Mutational analysis of a minibinder against the ribonuclease P protein

The starting design was a 66-residue minibinder with two helices joined by a loop, modeled against the ribonuclease P protein component from Pseudomonadota. Its first helix lay across the target's strands and an adjoining helix, while its second helix made a smaller contact alongside.

Target sequence: MAVRVRRLMVRSDFLKVKLGRRASTQSFVVQYLDVEAEDGLAVGFTASTKGVGNAVARNRARRRLKAVFDEVCRLNPDAAGQGKWLVLVAKAPILEIDYKYLVKDMRKALTEAGITC

Starting design: QSEEDEDEEILLVLIALIILAAAEDGGADALETFDLSMLSPEDQKFVKKNRKEIQEIIKEEAEDAA

Computed backbone of the complex, before any changes:
Amino acid sequence: MAVRVRRLMVRSDFLKVKLGRRASTQSFVVQYLDVEAEDGLAVGFTASTKGVGNAVARNRARRRLKAVFDEVCRLNPDAAGQGKWLVLVAKAPILEIDYKYLVKDMRKALTEAGITC
Amino acid sequence: QSEEDEDEEILLVLIALIILAAAEDGGADALETFDLSMLSPEDQKFVKKNRKEIQEIIKEEAEDAA
Repeated sequence: MAVRVRRLMVRSDFLKVKLGRRASTQSFVVQYLDVEAEDGLAVGFTASTKGVGNAVARNRARRRLKAVFDEVCRLNPDAAGQGKWLVLVAKAPILEIDYKYLVKDMRKALTEAGITC
Repeated sequence: QSEEDEDEEILLVLIALIILAAAEDGGADALETFDLSMLSPEDQKFVKKNRKEIQEIIKEEAEDAA
């Protein structure tokens, strides 16, 4: 299905994310913005440059973040109708946190952001 | 201070994604072809001050997007 992840293409909406809200956890941050429902759900994944370490560690952090997001928010038809733009930023603790706690934190943060998964 | 650091990290990522998105075929070289005048003067200063970090983020994001 083509509804899981959409690329973030709209430059002005990225700039508007600064006006959006933030849901922080011990191991990642969700920066989010409400957009028009027809723009759907769009997600970006990245890692902190100063806290996570070298390129290998940053890639692992992004992969863990992406994996847990996909598990929590996978293939939900209702998600395709949501107007939300997300940027998820991994922090250093993501490399050590037990995956089960990462899943719980992701569910809580996405719920705080008003995202139906 | 730590909130300022978090805000700066998010701004780095957002600007890198904006530049990558605007440069459709740019990939890792997107910053070289991006017209900085499209940004506010404040954001232009931020890009110039943090050019190396922004280039690193663009490179990694372009590889992930491919």

On the first helix, binder I10, V13 and L14 rested on strand residues including target V29, T46, V87 and V89. Binder L17, I18 and A21 gathered around target F14, and binder E6 and D7 formed salt bridges with target R22. On the second helix, binder E60 paired with target R58.

All structures and effects on binding reported here were computed, and none has been tested by experiment. Mutations always refer to the binder, and each variant was built on and compared with the incumbent, the best design up to that point.

E60K reversed the charge of the second-helix glutamate that paired with target R58. Predicted binding was essentially unchanged, and the starting design stayed. The lysine only grazed target T49 and R58, but the binder shifted, bringing its I15 and L39 against target F14. These new contacts may have offset the lost salt bridge.

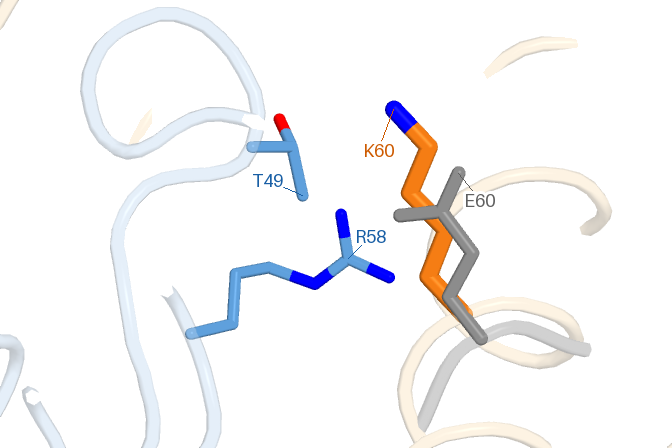
E60K beside target T49 and R58, with the old binder laid onto the new pose; in close-ups the old side chain is gray, the new one orange and the target's residues blue. The close-ups each come from a single predicted structure, whose polar contacts are dashed; the description keeps to bonds found in a majority of the models.

In D7T+L11R+L14I+I57L, the original D7 had paired with target R22, L11 and L14 had touched target K18, L14 also target V87, and I57 target T49. The predicted effect was neutral, and the set was not kept. T7 hydrogen-bonded to target R22, I14 met target K18 and Q31, and L57 still touched target T49, while R11 found no stable partner. Similar replacement contacts probably preserved most of the interface.

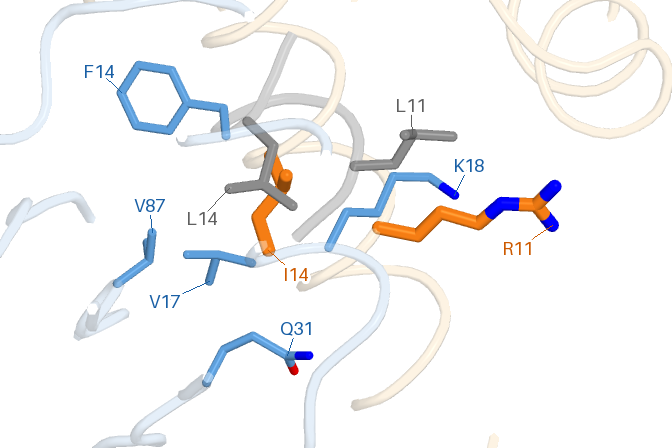
L14I and L11R with target F14, V17, K18, Q31 and V87.

D7A removed the first-helix carboxylate that paired with target R22. The variant was neither a better nor a poorer predicted binder and was not adopted. Its placement on the target was uncertain, however, so it gave only weak evidence that this salt bridge was dispensable.

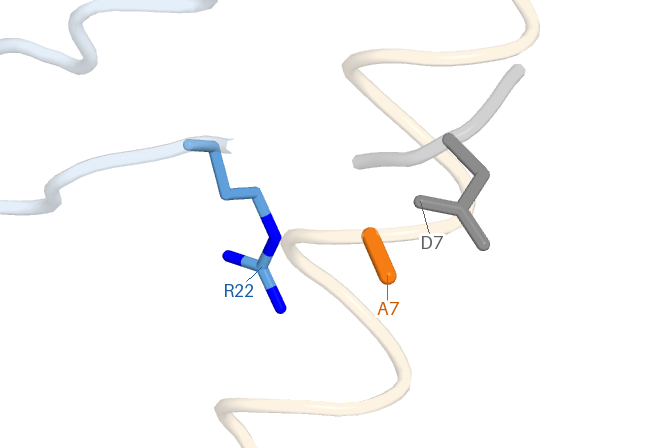
D7A beside target R22.

I10V+M38Q shortened an isoleucine that lay on target R22, V29 and V89 and replaced a loop methionine that leaned on target R11. The pair was predicted to strengthen binding and became the incumbent. The valine still touched target R22 and V29, Q38 hydrogen-bonded to target R11, and binder A21 gained contact with target V10. An amide plausibly suited the arginine better than methionine had, although the two mutations were not tested apart.

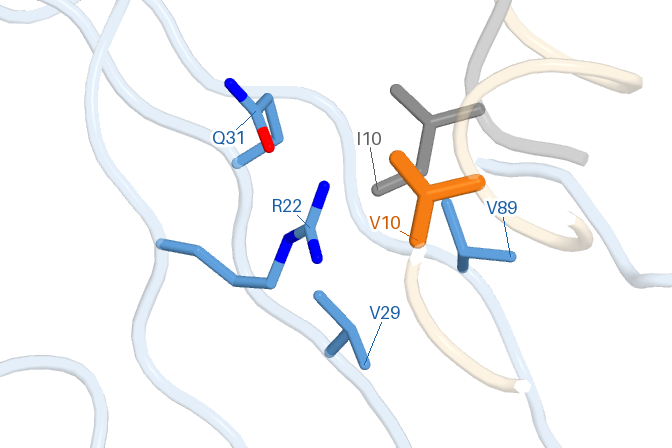
I10V with target R22, V29, Q31 and V89.

E9N+L14E+A21L+E53Q altered E9, which now touched target S48; L14, on target K18, Q31 and V87; A21, against target V10, R11 and F14; and E53, which had no consistent partner. The predicted effect was strongly negative, and the variant was discarded. It could not be reliably placed on the target. Burying a charge at position 14 or crowding position 21 could each have been responsible.

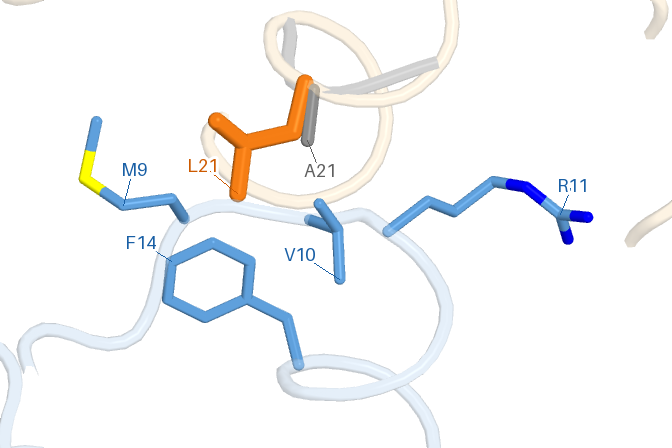
A21L with target M9, V10, R11 and F14, the variant laid onto the earlier design's pose.

E6K+E8L+V10M+E60L replaced glutamates that paired with target K91, K50 and R58, respectively, and the valine on target R22 and V29. This was a much poorer predicted binder, with no dependable docked structure, and was dropped. Losing several acids against such a basic surface was a likely cause, though the longer methionine may also have fitted badly.

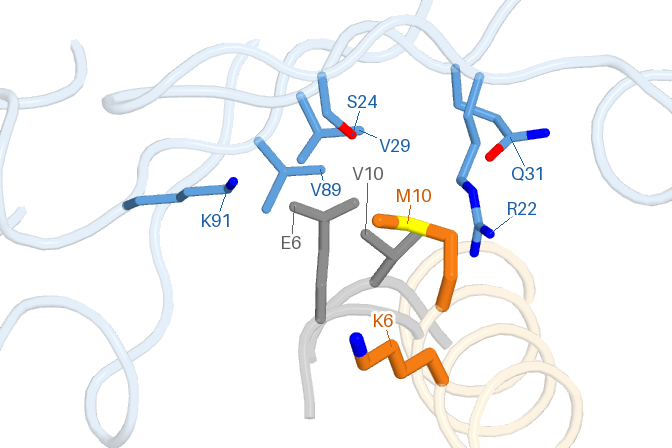
V10M and E6K with target R22, S24, V29, Q31, V89 and K91.

Before E6R+A22R+F34P+D64E, binder E6 had engaged target S24, V29 and K91, A22 had touched target R11, loop residue F34 had brushed the same arginine, and D64 had paired with target R62. The set was predicted to weaken binding and was rejected. Its position on the target was unresolved, but both new arginines would have faced positive charges, making repulsion a reasonable suspect.

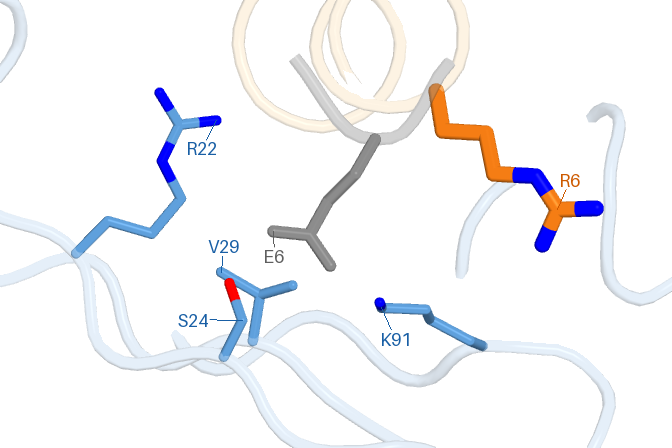
E6R with target R22, S24, V29 and K91.

A22W enlarged the first-helix alanine that sat against target R11. The predicted effect was negative, so alanine stayed. The tryptophan lay on target R11 and L15 and hydrogen-bonded to the backbone of that arginine, yet binder L17, I18 and A21 lost their respective contacts with target T46, R11 and V10. The bulky ring appeared to gain its contacts at its neighbors' expense.

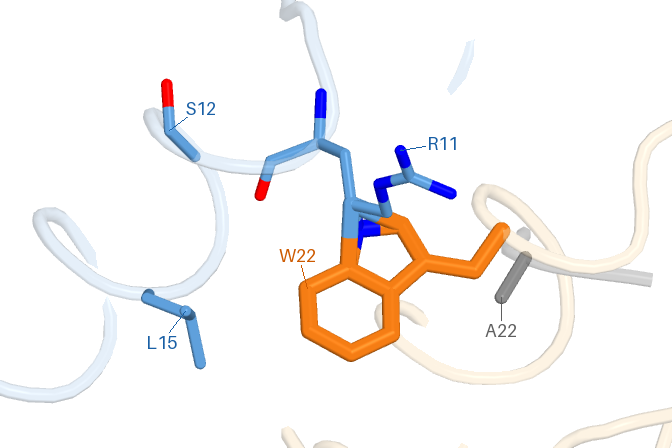
A22W with target R11, S12 and L15.

E9L exchanged the first-helix glutamate touching target S48 for a hydrophobic residue. The result was a better predicted binder and the new incumbent. In a shifted pose, the leucine lay against target K50 and G51, binder L17 reached target V87, and binder E53 hydrogen-bonded to the backbone of target T49, although some second-helix contacts were lost. Leucine probably suited the nonpolar stretch of the lysine side chain and the neighboring glycine.

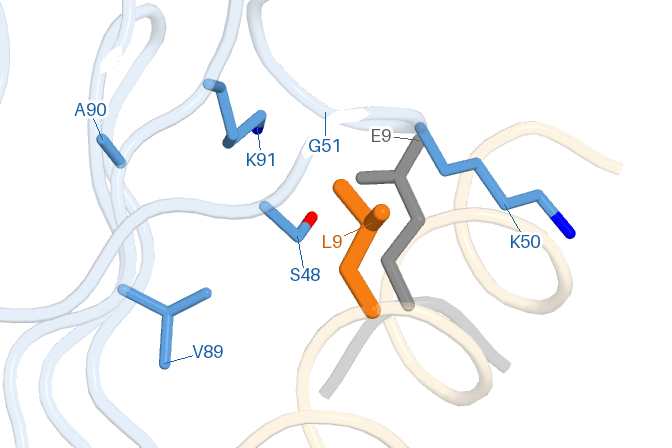
E9L with target S48, K50, G51, V89, A90 and K91.

In E8M+L17F+Q38H+E53D, binder E8 had paired with target K50, L17 had touched target F14 and V87, Q38 had hydrogen-bonded to target R11, and E53 had bonded to the backbone of target T49 and K50. Predicted binding weakened sharply, and the incumbent stood. The binder moved, with F17 on target G44, T46, W85 and V87 and away from target F14. M8 had no lasting contact, H38 touched target V10, and D53 paired with target K50. The larger ring may have displaced the helix, but no single cause was isolated.

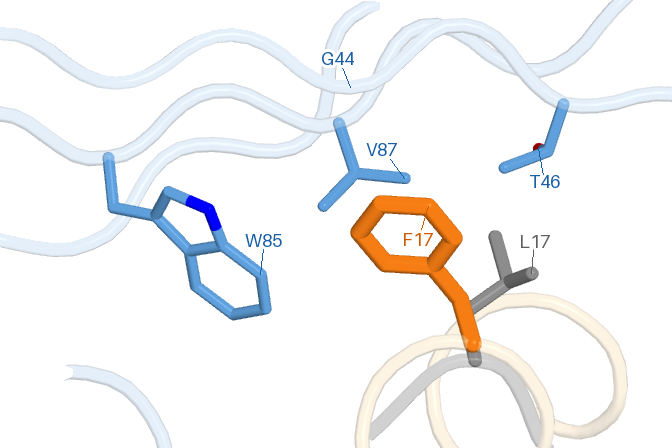
L17F with target G44, T46, W85 and V87, the old binder laid onto the new pose.

E3G+L20A+D43W+E60G changed E3 and L20, neither in regular contact with the target, along with D43, paired with target K18, and E60, paired with target R58 and R62. The predicted effect was large and negative, and the set was abandoned. No trustworthy arrangement emerged. Since E60K had been tolerated earlier, the loss of that acid alone seemed an incomplete explanation; glycines in the helices and the loss of D43 may have contributed.

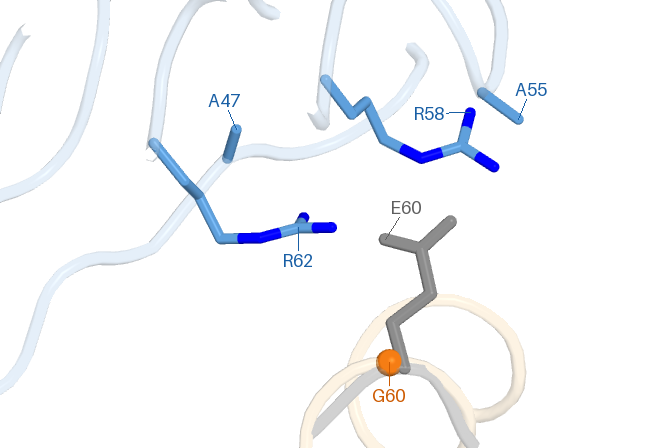
E60G with target A47, A55, R58 and R62, the variant laid onto the earlier design's pose.

I15P replaced a mid-helix isoleucine that had no persistent target contact in the incumbent. It was predicted to weaken binding greatly and was not retained. The proline likewise had no partner, while binder E8, V10 and L17 lost packing against target K50, R22 and V87, respectively. Proline cannot donate a backbone hydrogen bond and probably distorted the main binding helix.

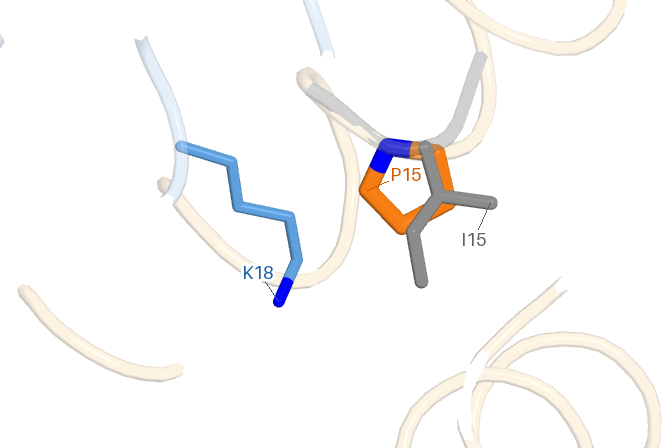
I15P near target K18.

V10I restored the original residue where valine touched target R22, V29 and Q31. The predicted effect was negligible, and valine was kept. The pose shifted, with isoleucine on target V29, Q31 and V89 and binder L14 moving from target V87 to W85. Either branched residue seemed to fit, hinting that M38Q mattered more in the earlier pair, although the background had since changed.

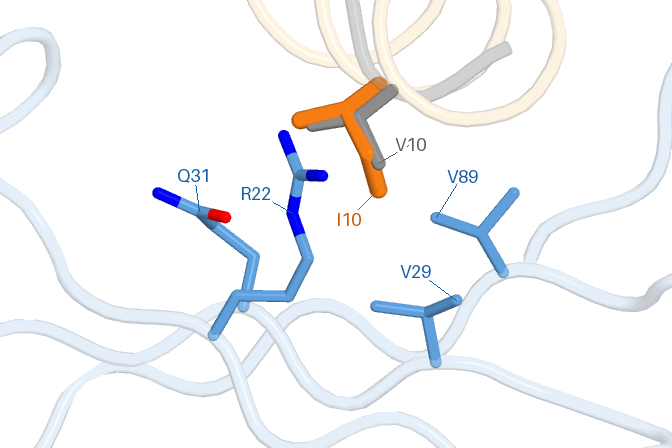
V10I with target R22, V29, Q31 and V89.

L12A+I15Y+L17T+A21G involved L12, on target K50; I15, without a fixed partner; L17, on target F14 and V87; and A21, on target V10 and F14. The variant was a poorer predicted binder and was set aside. A12 and G21 no longer held the target, Y15 skimmed target K18, and T17 touched target V5 and W85 instead. Thinner hydrophobic cover around target F14 was a plausible reason.

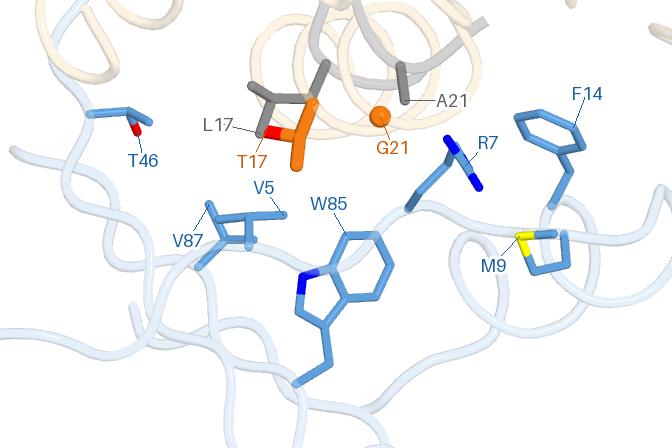
L17T and A21G with target V5, R7, M9, F14, T46, W85 and V87.

E53D, this time alone, shortened the second-helix glutamate that bonded to the backbone of target T49 and K50. The predicted effect was positive, and the mutation was carried forward. The aspartate formed a salt bridge with target K50, which binder E8 released. Binder L9 also reached target V89, and binder E60 bonded to the backbone of target T49. The shorter acid apparently met the lysine well, suggesting that the earlier loss in a set containing E53D came from its companions.

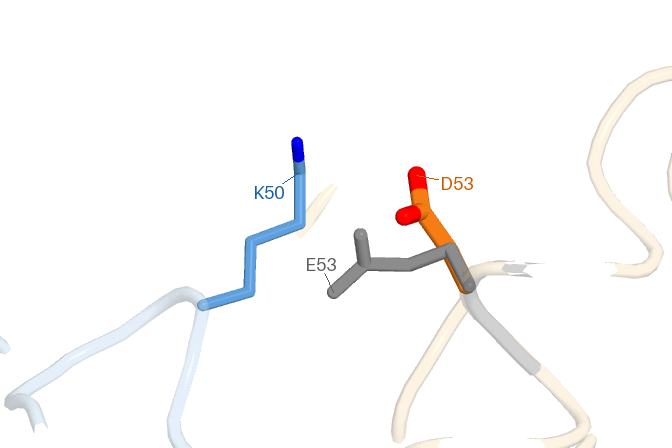
E53D beside target K50, the old binder laid onto the new pose.

L11E+V13T+K48R+I54V changed L11, at the edge of contact with target K18; V13, on target T46 and V89; and K48 and I54, which had no steady partners. Together they were predicted to strengthen binding, and all were adopted. The contacts scarcely changed and did not explain the gain: T13 kept the valine's partners and E11 only brushed target K18. Added negative charge near a basic surface may have helped.

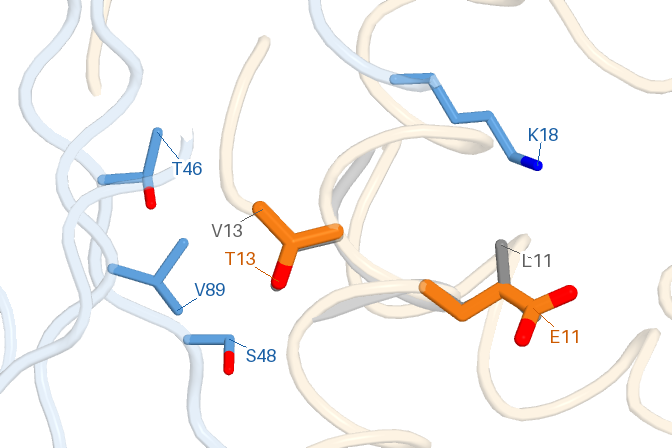
V13T and L11E with target K18, T46, S48 and V89.

In E3S+I15L+K52A+E56Q, binder I15 had by then come to rest on target K18, E56 had lightly touched target T49, and E3 and K52 had no regular contacts. This better predicted binder replaced the incumbent. Of the new residues, only L15 held the target, again at K18. Binder V10 gained target V89, and binder E11 took over from E6 in pairing with target R22. The helix may have settled more favorably, but no individual mutation could be credited.

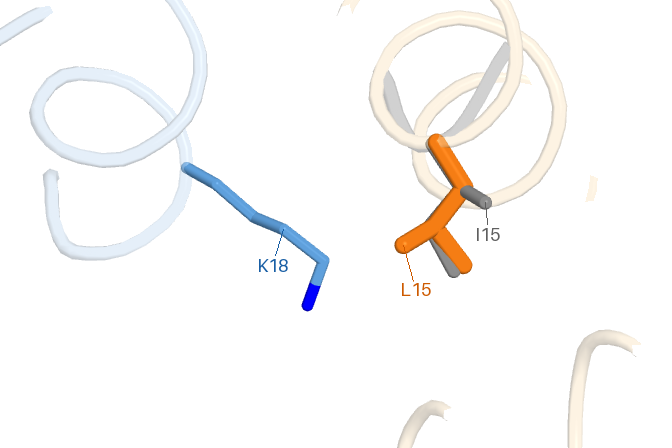
I15L beside target K18.

D7N+L17R+E60S+D64Y replaced D7, paired with target R22; L17, on target F14; E60, engaged with target S48, T49 and R58; and D64, paired with target R58 and R62. The predicted effect was severely negative, and none was kept. The binder had no well-defined position. Removing several acids while placing arginine in a hydrophobic contact probably opposed both the charge and the packing of the site.

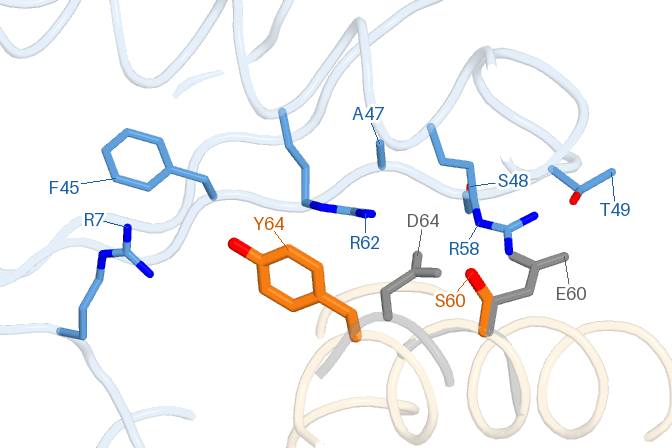
E60S and D64Y with target R7, F45, A47, S48, T49, R58 and R62, the variant laid onto the earlier design's pose.

I18W enlarged the isoleucine nestled among target R11, F14 and L15. It was predicted to weaken binding, and isoleucine remained. The tryptophan touched target D13 instead, and in the shifted pose binder L9 and V10 both lost target V89. The ring was probably too large for the space, and new salt bridges from binder E6 and E8 did not compensate.

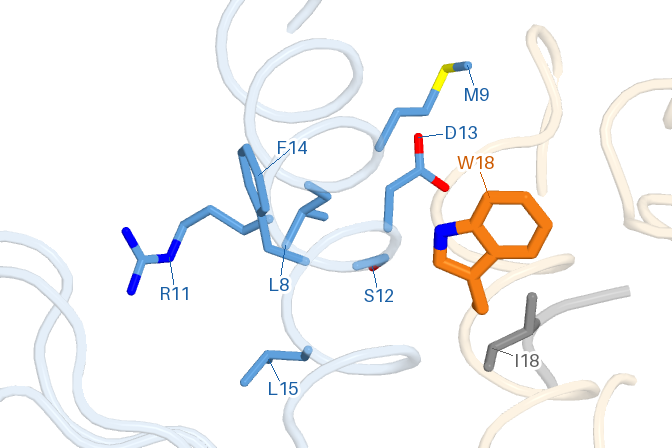
I18W with target L8, M9, R11, S12, D13, F14 and L15.

The best design overall carried E3S+E9L+I10V+L11E+V13T+I15L+M38Q+K48R+K52A+E53D+I54V+E56Q. It was a far better predicted binder than the starting design, and its interface was modeled with confidence.

Final design: QSSEDEDELVELTLLALIILAAAEDGGADALETFDLSQLSPEDQKFVRKNRADVQQIIKEEAEDAA

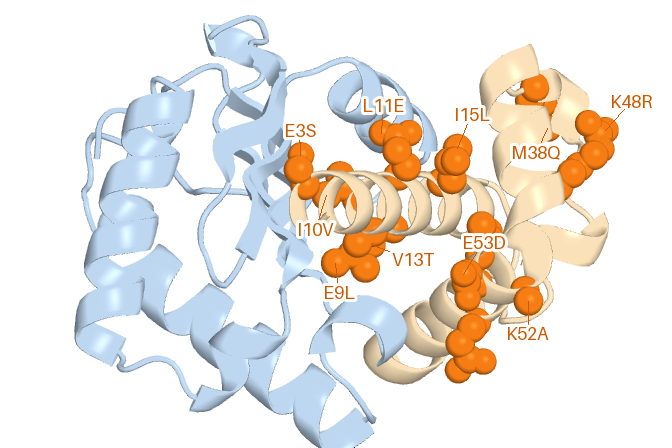
The final complex, with the target in pale blue, the binder in pale orange and side chains that differ from the start as orange spheres.

For this target, the predictions favored an unbroken first helix presenting modestly sized, mostly hydrophobic side chains. Leucine at binder position 9 covered target K50, G51 and V89, while valine or isoleucine at 10, threonine or valine at 13 and leucine at 14 lay on the strands. Binder L17, I18 and A21 surrounded target F14, with a small residue at 22 and loop Q38 beside target R11.

Around this core, the predictions favored acids facing the target's basic residues: binder E6 at target K91, D7 and E11 at target R22, E11 and D43 at target K18, D53 at target K50, and E60, E63 and D64 at target R58 or R62. Of all the retained mutations, only E9L and E53D showed a predicted benefit in isolation. The predictions disfavored proline at binder position 15 and tryptophan at 18 or 22. Less directly, because the mutations came in groups, they argued against charges in the hydrophobic core, thinning the packing around target F14, and removing several target-facing acids at once.